Q: What are we starting with?

A: A 66-residue minibinder against a bacterial acyl-CoA thioesterase. All structures and binding effects here are computed, and only experiments could confirm them.

Q: Take these sequences.

Target: MADRQLLHTAHIPVRWGDMDSYGHVNNTLYFQYLEEARVAWFETLGIDLEGAAEGPVVLQSLHTYLKPVVHPATVVVELYAGRLGTSSLVLEHRLHTLEDPQGTYGEGHCKLVWVRHAENRSTPVPDSIRAAIA

Starting binder: SIEEYVEEFLKELRSKMGPNEEVLSMVITVDVDPDNGFITIRAFIRSIVDGEMRARLFEVVYFLNN

Structure prediction before any mutation:
Amino acid sequence: MADRQLLHTAHIPVRWGDMDSYGHVNNTLYFQYLEEARVAWFETLGIDLEGAAEGPVVLQSLHTYLKPVVHPATVVVELYAGRLGTSSLVLEHRLHTLEDPQGTYGEGHCKLVWVRHAENRSTPVPDSIRAAIA
Amino acid sequence: SIEEYVEEFLKELRSKMGPNEEVLSMVITVDVDPDNGFITIRAFIRSIVDGEMRARLFEVVYFLNN
Repeated sequence: MADRQLLHTAHIPVRWGDMDSYGHVNNTLYFQYLEEARVAWFETLGIDLEGAAEGPVVLQSLHTYLKPVVHPATVVVELYAGRLGTSSLVLEHRLHTLEDPQGTYGEGHCKLVWVRHAENRSTPVPDSIRAAIA
Repeated sequence: SIEEYVEEFLKELRSKMGPNEEVLSMVITVDVDPDNGFITIRAFIRSIVDGEMRARLFEVVYFLNN
């Protein structure tokens, strides 16, 4: 835990419409927040996913809900490096809010594999990602 | 088959759950995308872990090879 490499921190404002009927962020929207954070990180590395012949696909995602997020709030996603393989990368995450930075609202990980989309064939993780992870 | 993918999914899900995790409910959805050649299986789990309520969302994408 203490030895994890922080790769990126993303800030995602919660919209009022994100609330479910119980007044908390809809649990399925958390994966969209996590996706936004990953895309933001890729953009800082100069990776453009739109229309690319090769790109990451999410093979596995796990999120554990610890505290509900309630509007108004800004979700802060911390992305950490996990296992880096030839064609795969695990990103670990921790969620807090600007309003409660010491709280952990959720945690988990996703496993990405880079593929050539037309063939569903694995390809190497981009050099820029490999360079960013020590 | 879909059944084989669900069996693999459940095996992976069990590997993510704690030894003291007592499942109270689980909702599993299976979404097949035949045009793009994958199947997405998702579980929303409510459980008790060491006396505390926890919720988890676990999702796996499987590529169809046929």

How does the binder sit?

A: Its third strand pairs with a target strand, with backbone hydrogen bonds from binder Ala55, Leu57, Glu59 and Val61 to target Tyr65, His63, Ser61 and Leu59, respectively. Binder Phe44, Leu57, Phe58 and Phe63 add side-chain packing, and Lys16 reaches from the first helix to target Gln60, Leu62 and His109. This design is the initial parent sequence, the running best against which each step is compared.

Q: What does A55W+R56T+F63W do?

A: It comes out behind in the prediction. Binder Trp55 adds no new contact, and Thr56 keeps the hydrogen bond to target Thr64. Trp63 loses Phe63's packing on target Leu59 and only grazes Val57 and Asn120, suggesting a poor fit, though the mutations are not separated.

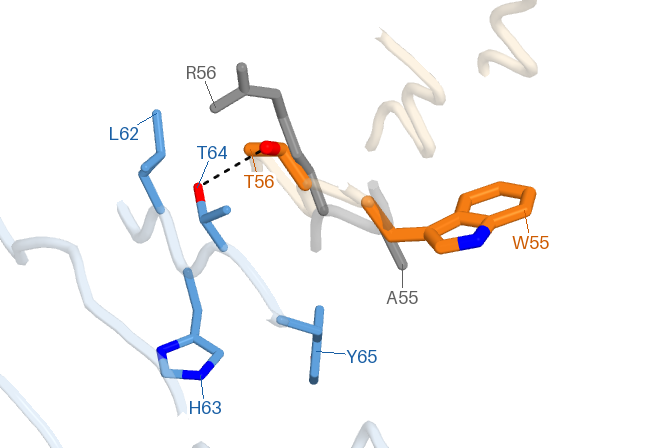
R56T and A55W by target Leu62 through Tyr65, with old side chains gray, new ones orange and target residues blue. Each close-up shows one of several predicted models, with close polar atoms joined by dashes; the text goes by what most predictions agree on, which may be fewer bonds.

Q: And E12H?

A: It is a predicted loss. On the binder's helix, His12 gains a hydrogen bond to target Gln60, which Glu12 hardly reached. But binder Lys16 and Phe58 lose their contacts with that glutamine, so the ring may displace more useful partners.

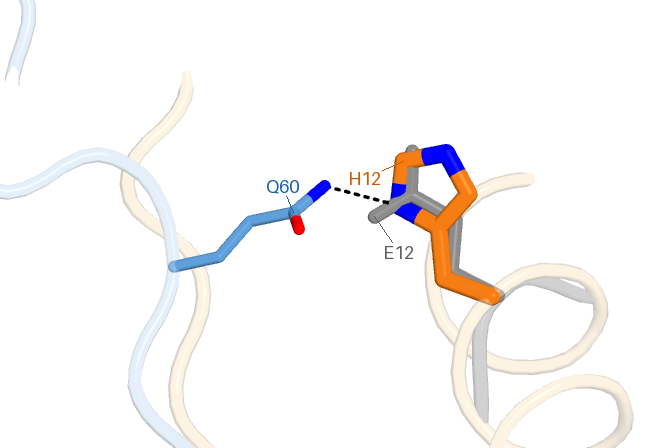
E12H beside target Gln60.

Q: How does F44R+E59P+F63H fare?

A: It underperforms badly in silico, with no reliable binding pose. Proline lacks the backbone NH used in strand pairing, so it plausibly disrupts binder Glu59's link to target Ser61. Two packing phenylalanines also become polar.

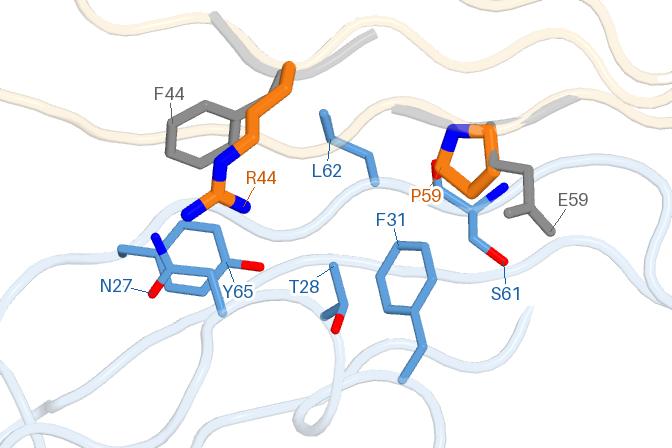
E59P and F44R, overlaid on the parent's pose, near target Asn27, Phe31, Ser61 and Tyr65.

Q: What about F58S+V61T+F63L?

A: A large predicted loss, again without a dependable pose. The binder gives up the rings that covered target Gln60 and Leu62 on one side and Leu59 on the other, which may leave the strand pairing too little support.

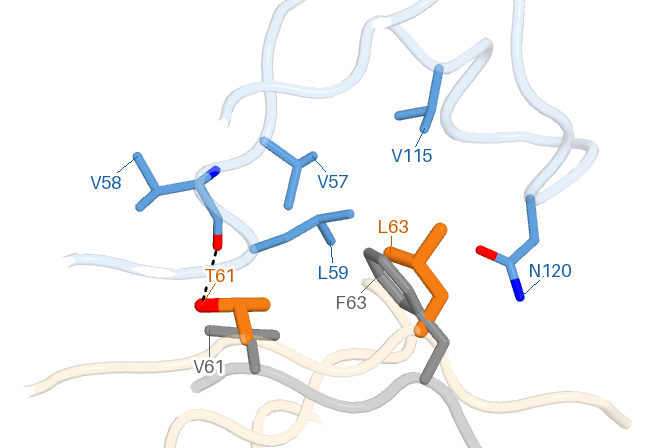
V61T and F63L near target Val57, Leu59 and Asn120.

Q: And K16Y?

A: It comes out ahead in the prediction and becomes the parent sequence. Binder Tyr16 keeps lysine's hydrogen bond to target Gln60 and its packing on Leu62 and His109, and also packs against Gln60. A broad, rigid ring with a polar tip probably suits this mixed surface better than a flexible chain.

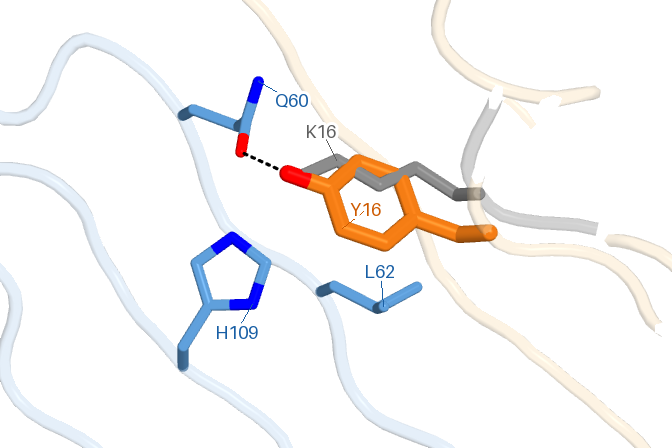
K16Y against target Gln60, Leu62 and His109.

Q: What happens with L57Q+E59S+V60F?

A: It is expected to hurt considerably. The backbone bonds hold, but binder Gln57 loses leucine's packing on target Tyr65. Binder Phe60 now presses on target Gln60 while Tyr16 loses both its contacts there, which suggests crowding.

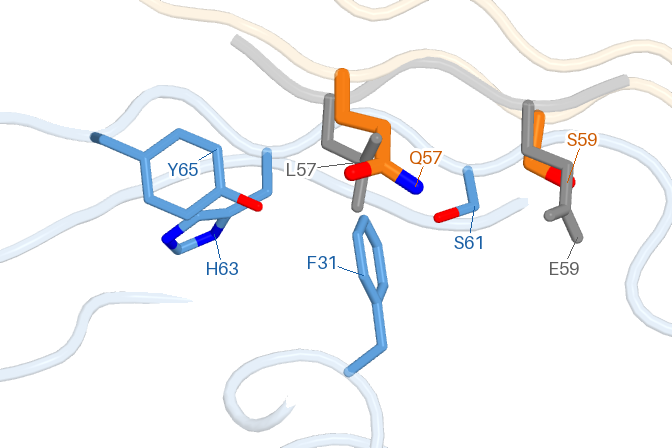
L57Q and E59S near target Phe31, Ser61, His63 and Tyr65.

Q: And F44L+R54P+L57A?

A: This underperforms in silico. Binder Leu44 loses the ring's contacts with target Asn27 and Tyr65, and Pro54 loses arginine's packing on target Leu66. Binder Ala57 still touches target Phe31 and Tyr65, so the other two mutations are likelier causes.

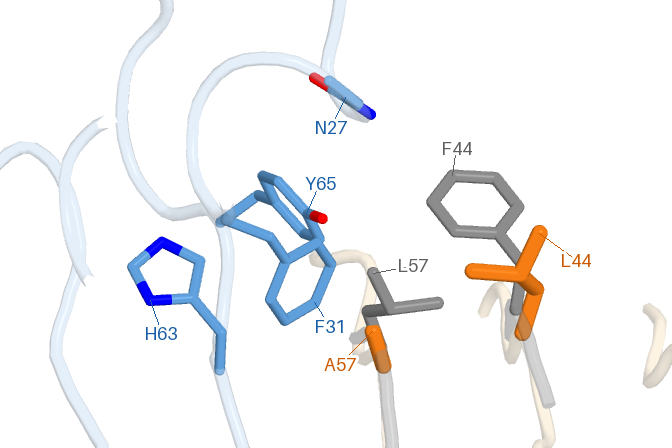
L57A and F44L near target Asn27, Phe31, His63 and Tyr65.

Q: What does R56T do alone?

A: The prediction is about level, so the parent sequence stays. Binder Thr56 preserves the hydrogen bond to target Thr64 and shifts its packing to Leu62. Arginine's length and charge appear dispensable.

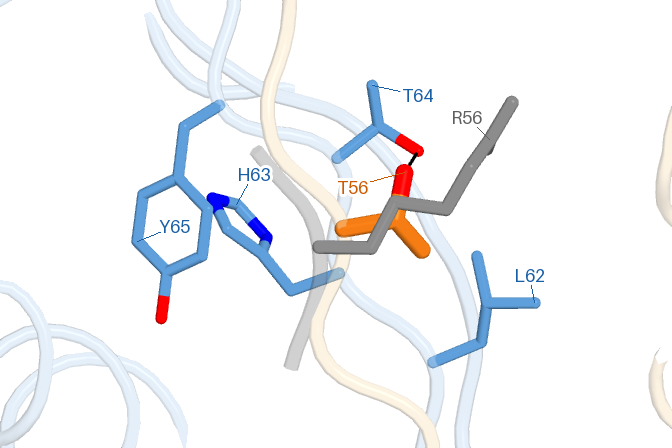
R56T across from target Leu62 and Thr64.

Q: And F58L?

A: There is little predicted change, and it is not kept. Binder Leu58 covers target Gln60 and Leu62 as phenylalanine did, so a nonaromatic hydrophobic side chain seems sufficient.

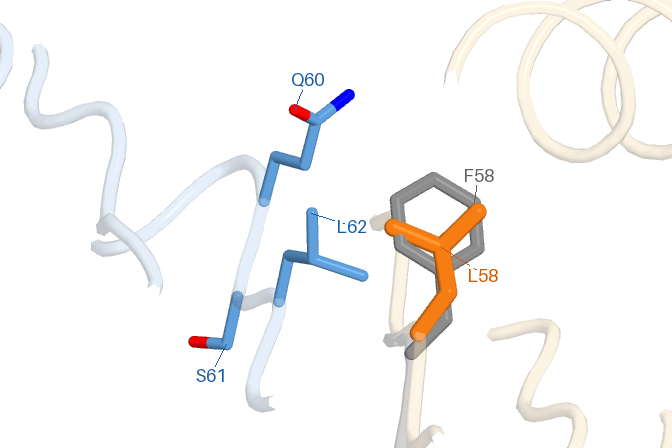
F58L over target Gln60, Ser61 and Leu62.

Q: How about E12S?

A: It is roughly a tie in silico and is left out. Binder Ser12 gains a hydrogen bond to target Gln60, but as with histidine, that bond does not bring a predicted gain.

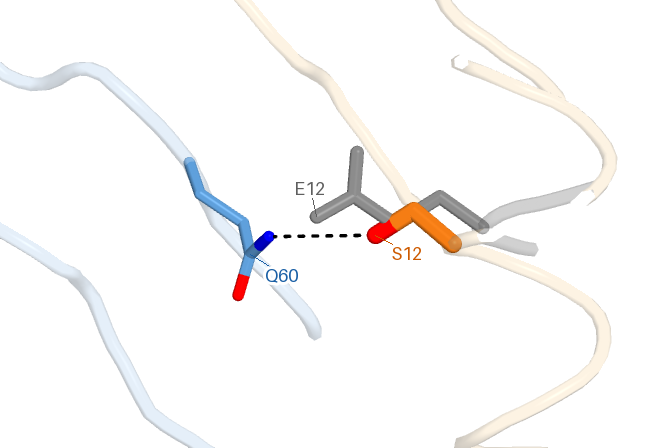
E12S next to target Gln60.

Q: What does V60Y do?

A: It falls far behind in the prediction, leaving no trustworthy pose. Binder Val60 only brushed target Leu59 and Gln60. Since this mutation comes alone, a reasonable inference is that the position has no room for a large ring.

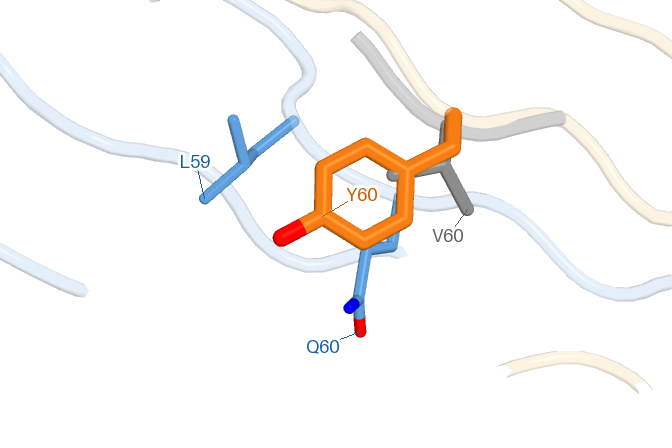
V60Y by target Leu59 and Gln60.

Q: And R56K?

A: It is predicted to be neutral, and the parent sequence stands. Binder Lys56 loses the hydrogen bond to target Thr64 but packs on both Thr64 and Leu62, so that bond looks replaceable.

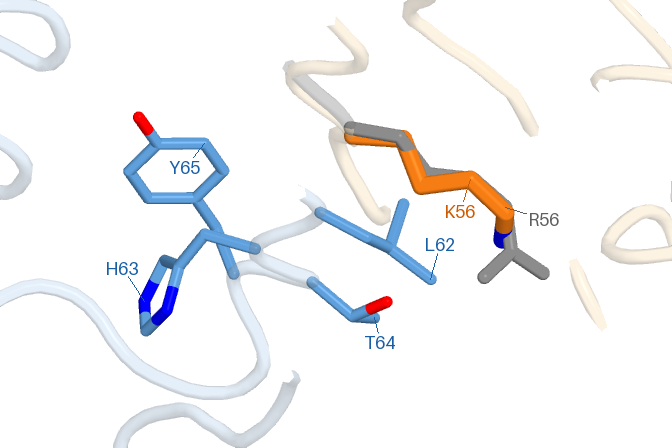
R56K near target Leu62 and Thr64.

Q: What comes of Y16F+F44Y+L57R?

A: It about matches the parent in silico and is not adopted. Binder Phe16 keeps its packing without the hydrogen bond to target Gln60, hinting that the ring matters more than the hydroxyl. Binder Tyr44 and Arg57 both lose touch with target Tyr65, and the contacts do not explain why this costs so little.

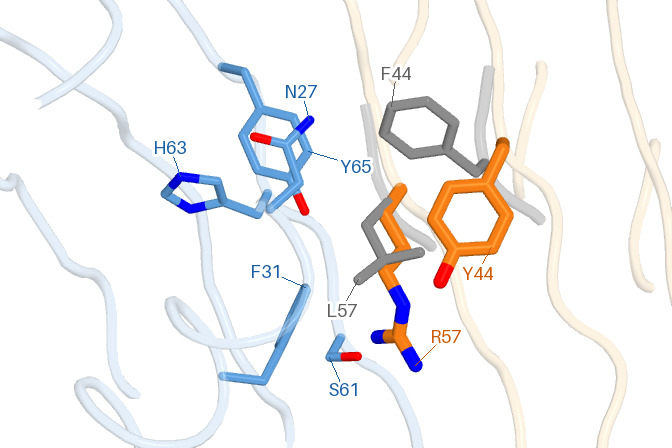
L57R and F44Y near target Asn27, Phe31 and Tyr65.

Q: And E12A+Y16F+F63V?

A: This is expected to hurt. Binder Ala12 makes no lasting contact, and Phe16 again packs without a hydrogen bond. Val63 loses phenylalanine's packing on target Leu59 and scarcely reaches Asn120. That is a plausible cause, though not an isolated one.

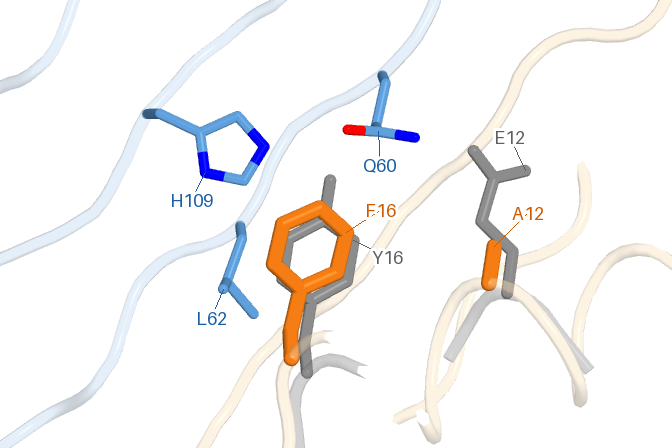
Y16F and E12A near target Gln60, Leu62 and His109.

Q: What about I2V+L57S+V60T?

A: It outperforms the parent in silico, and all three mutations carry forward. Binder Ser57 keeps leucine's contacts and adds a hydrogen bond to target Tyr65. Binder Thr60 is valine-sized and still makes only glancing contact, while Val2 is off the interface. The new bond may outweigh some packing lost by binder Tyr16 and Phe44, but no mutation can take sole credit.

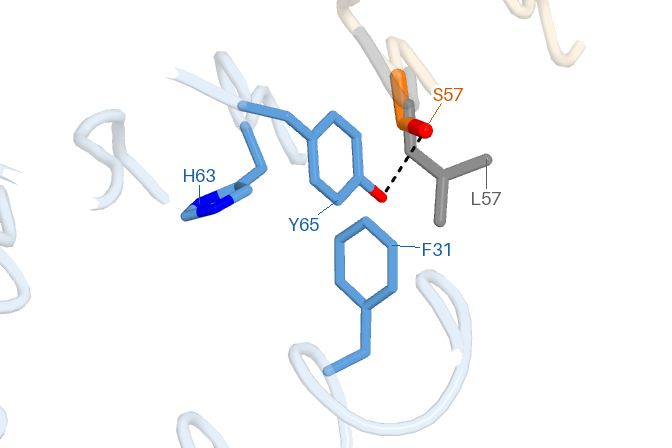
L57S among target Phe31, His63 and Tyr65.

Q: And E12D+V27K+V49L?

A: It is a predicted gain and becomes the parent sequence. Binder Glu12 by now hydrogen-bonds to target Gln60, and the shorter Asp12 does too. Binder Lys27 and Leu49, on the first two strands, make no steady target contact. They might affect the fold, but the contacts leave the gain unexplained.

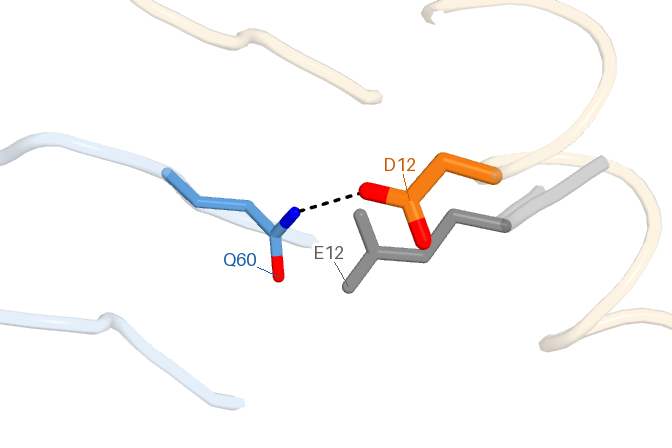
E12D facing target Gln60.

Q: How does A55V+S57R+F58H fare?

A: It comes out far behind in the prediction. Binder Val55 keeps alanine's contacts, and His58 adds a bond to the backbone of target Ser61. However, binder Arg57 and Phe44 lose target Tyr65, and Tyr16 loses its bond to target Gln60. Arginine was tolerated in an earlier combination, so the polar histidine over target Leu62 may share the blame.

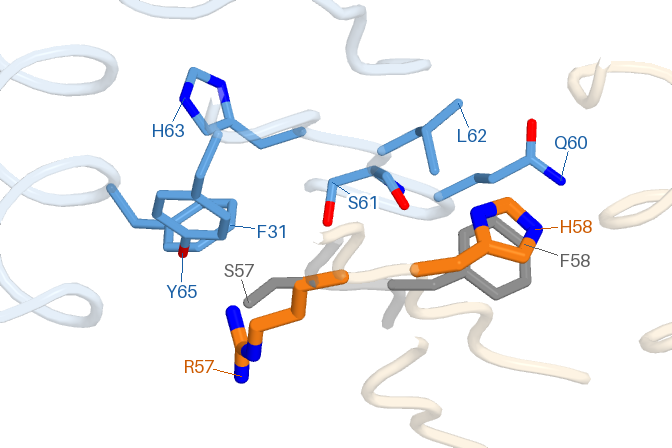
S57R and F58H near target Phe31, Gln60, Leu62 and Tyr65.

Q: And F44Y+S57M+F58L?

A: The prediction hardly moves, so the parent sequence stays. Binder Met57 packs on target Phe31 and Tyr65 without serine's side-chain hydrogen bond, while Tyr44 gains a bond to target Asn27, perhaps compensating. Binder Leu58 again preserves the packing.

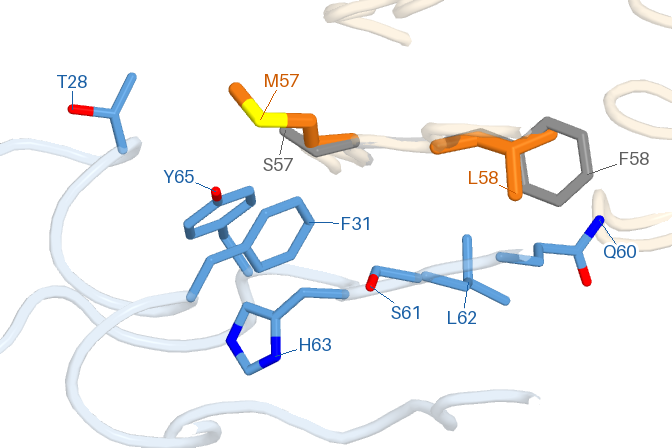
S57M and F58L near target Phe31, Gln60, Leu62 and Tyr65.

Q: What does R56T+E59H+T60L do?

A: It underperforms in silico despite added contacts. Binder His59 gains packing on target Phe31 and a further bond to Ser61, and binder Leu60 packs on target Gln60. R56T alone was neutral, so suspicion falls on the other two. Extra bulk at binder position 60 would fit the earlier losses.

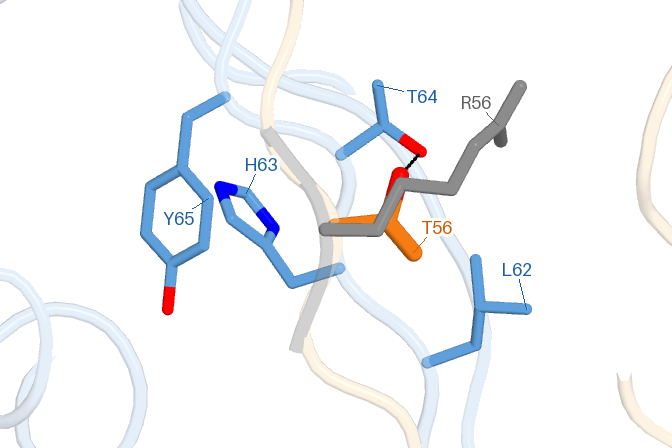
R56T beside target Leu62 through Tyr65.

Q: Which design is best overall?

A: The one carrying I2V+E12D+K16Y+V27K+V49L+L57S+V60T. It comes out far ahead of the start in the prediction, with a confidently modelled interface.

Final binder: SVEEYVEEFLKDLRSYMGPNEEVLSMKITVDVDPDNGFITIRAFIRSILDGEMRARSFETVYFLNN

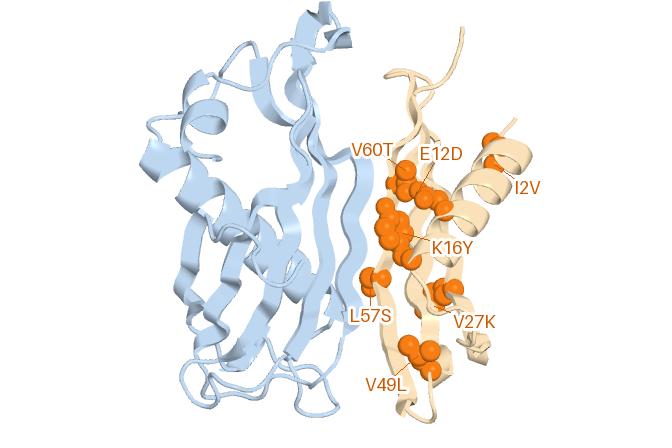
The final complex, with the target pale blue, the binder pale orange and the side chains that differ from the start as orange spheres.

Q: So what does this target want from a binder?

A: The predictions favor strand pairing from binder positions 55, 57, 59 and 61 to target Tyr65, His63, Ser61 and Leu59. Around that, they favor an aromatic ring at binder 16 over target Gln60, Leu62 and His109, the only gain traced to a single mutation. Binder 58 does well with phenylalanine or leucine. On evidence from combinations, phenylalanine is preferred at binder 63 against target Leu59, as is a ring at binder 44 near target Tyr65.

Binder 57 accepts varied side chains, with serine offering a hydrogen bond to target Tyr65. Binder 56 tolerates arginine, lysine or threonine, and binder 12 aspartate, glutamate or serine.

The predictions argue against histidine at binder 12 and anything bulkier than valine or threonine at binder 60. Less directly, they discourage proline in the pairing strand and polar replacements at binder 58. Added contacts around target Gln60 look especially unhelpful when they come at the expense of existing ones.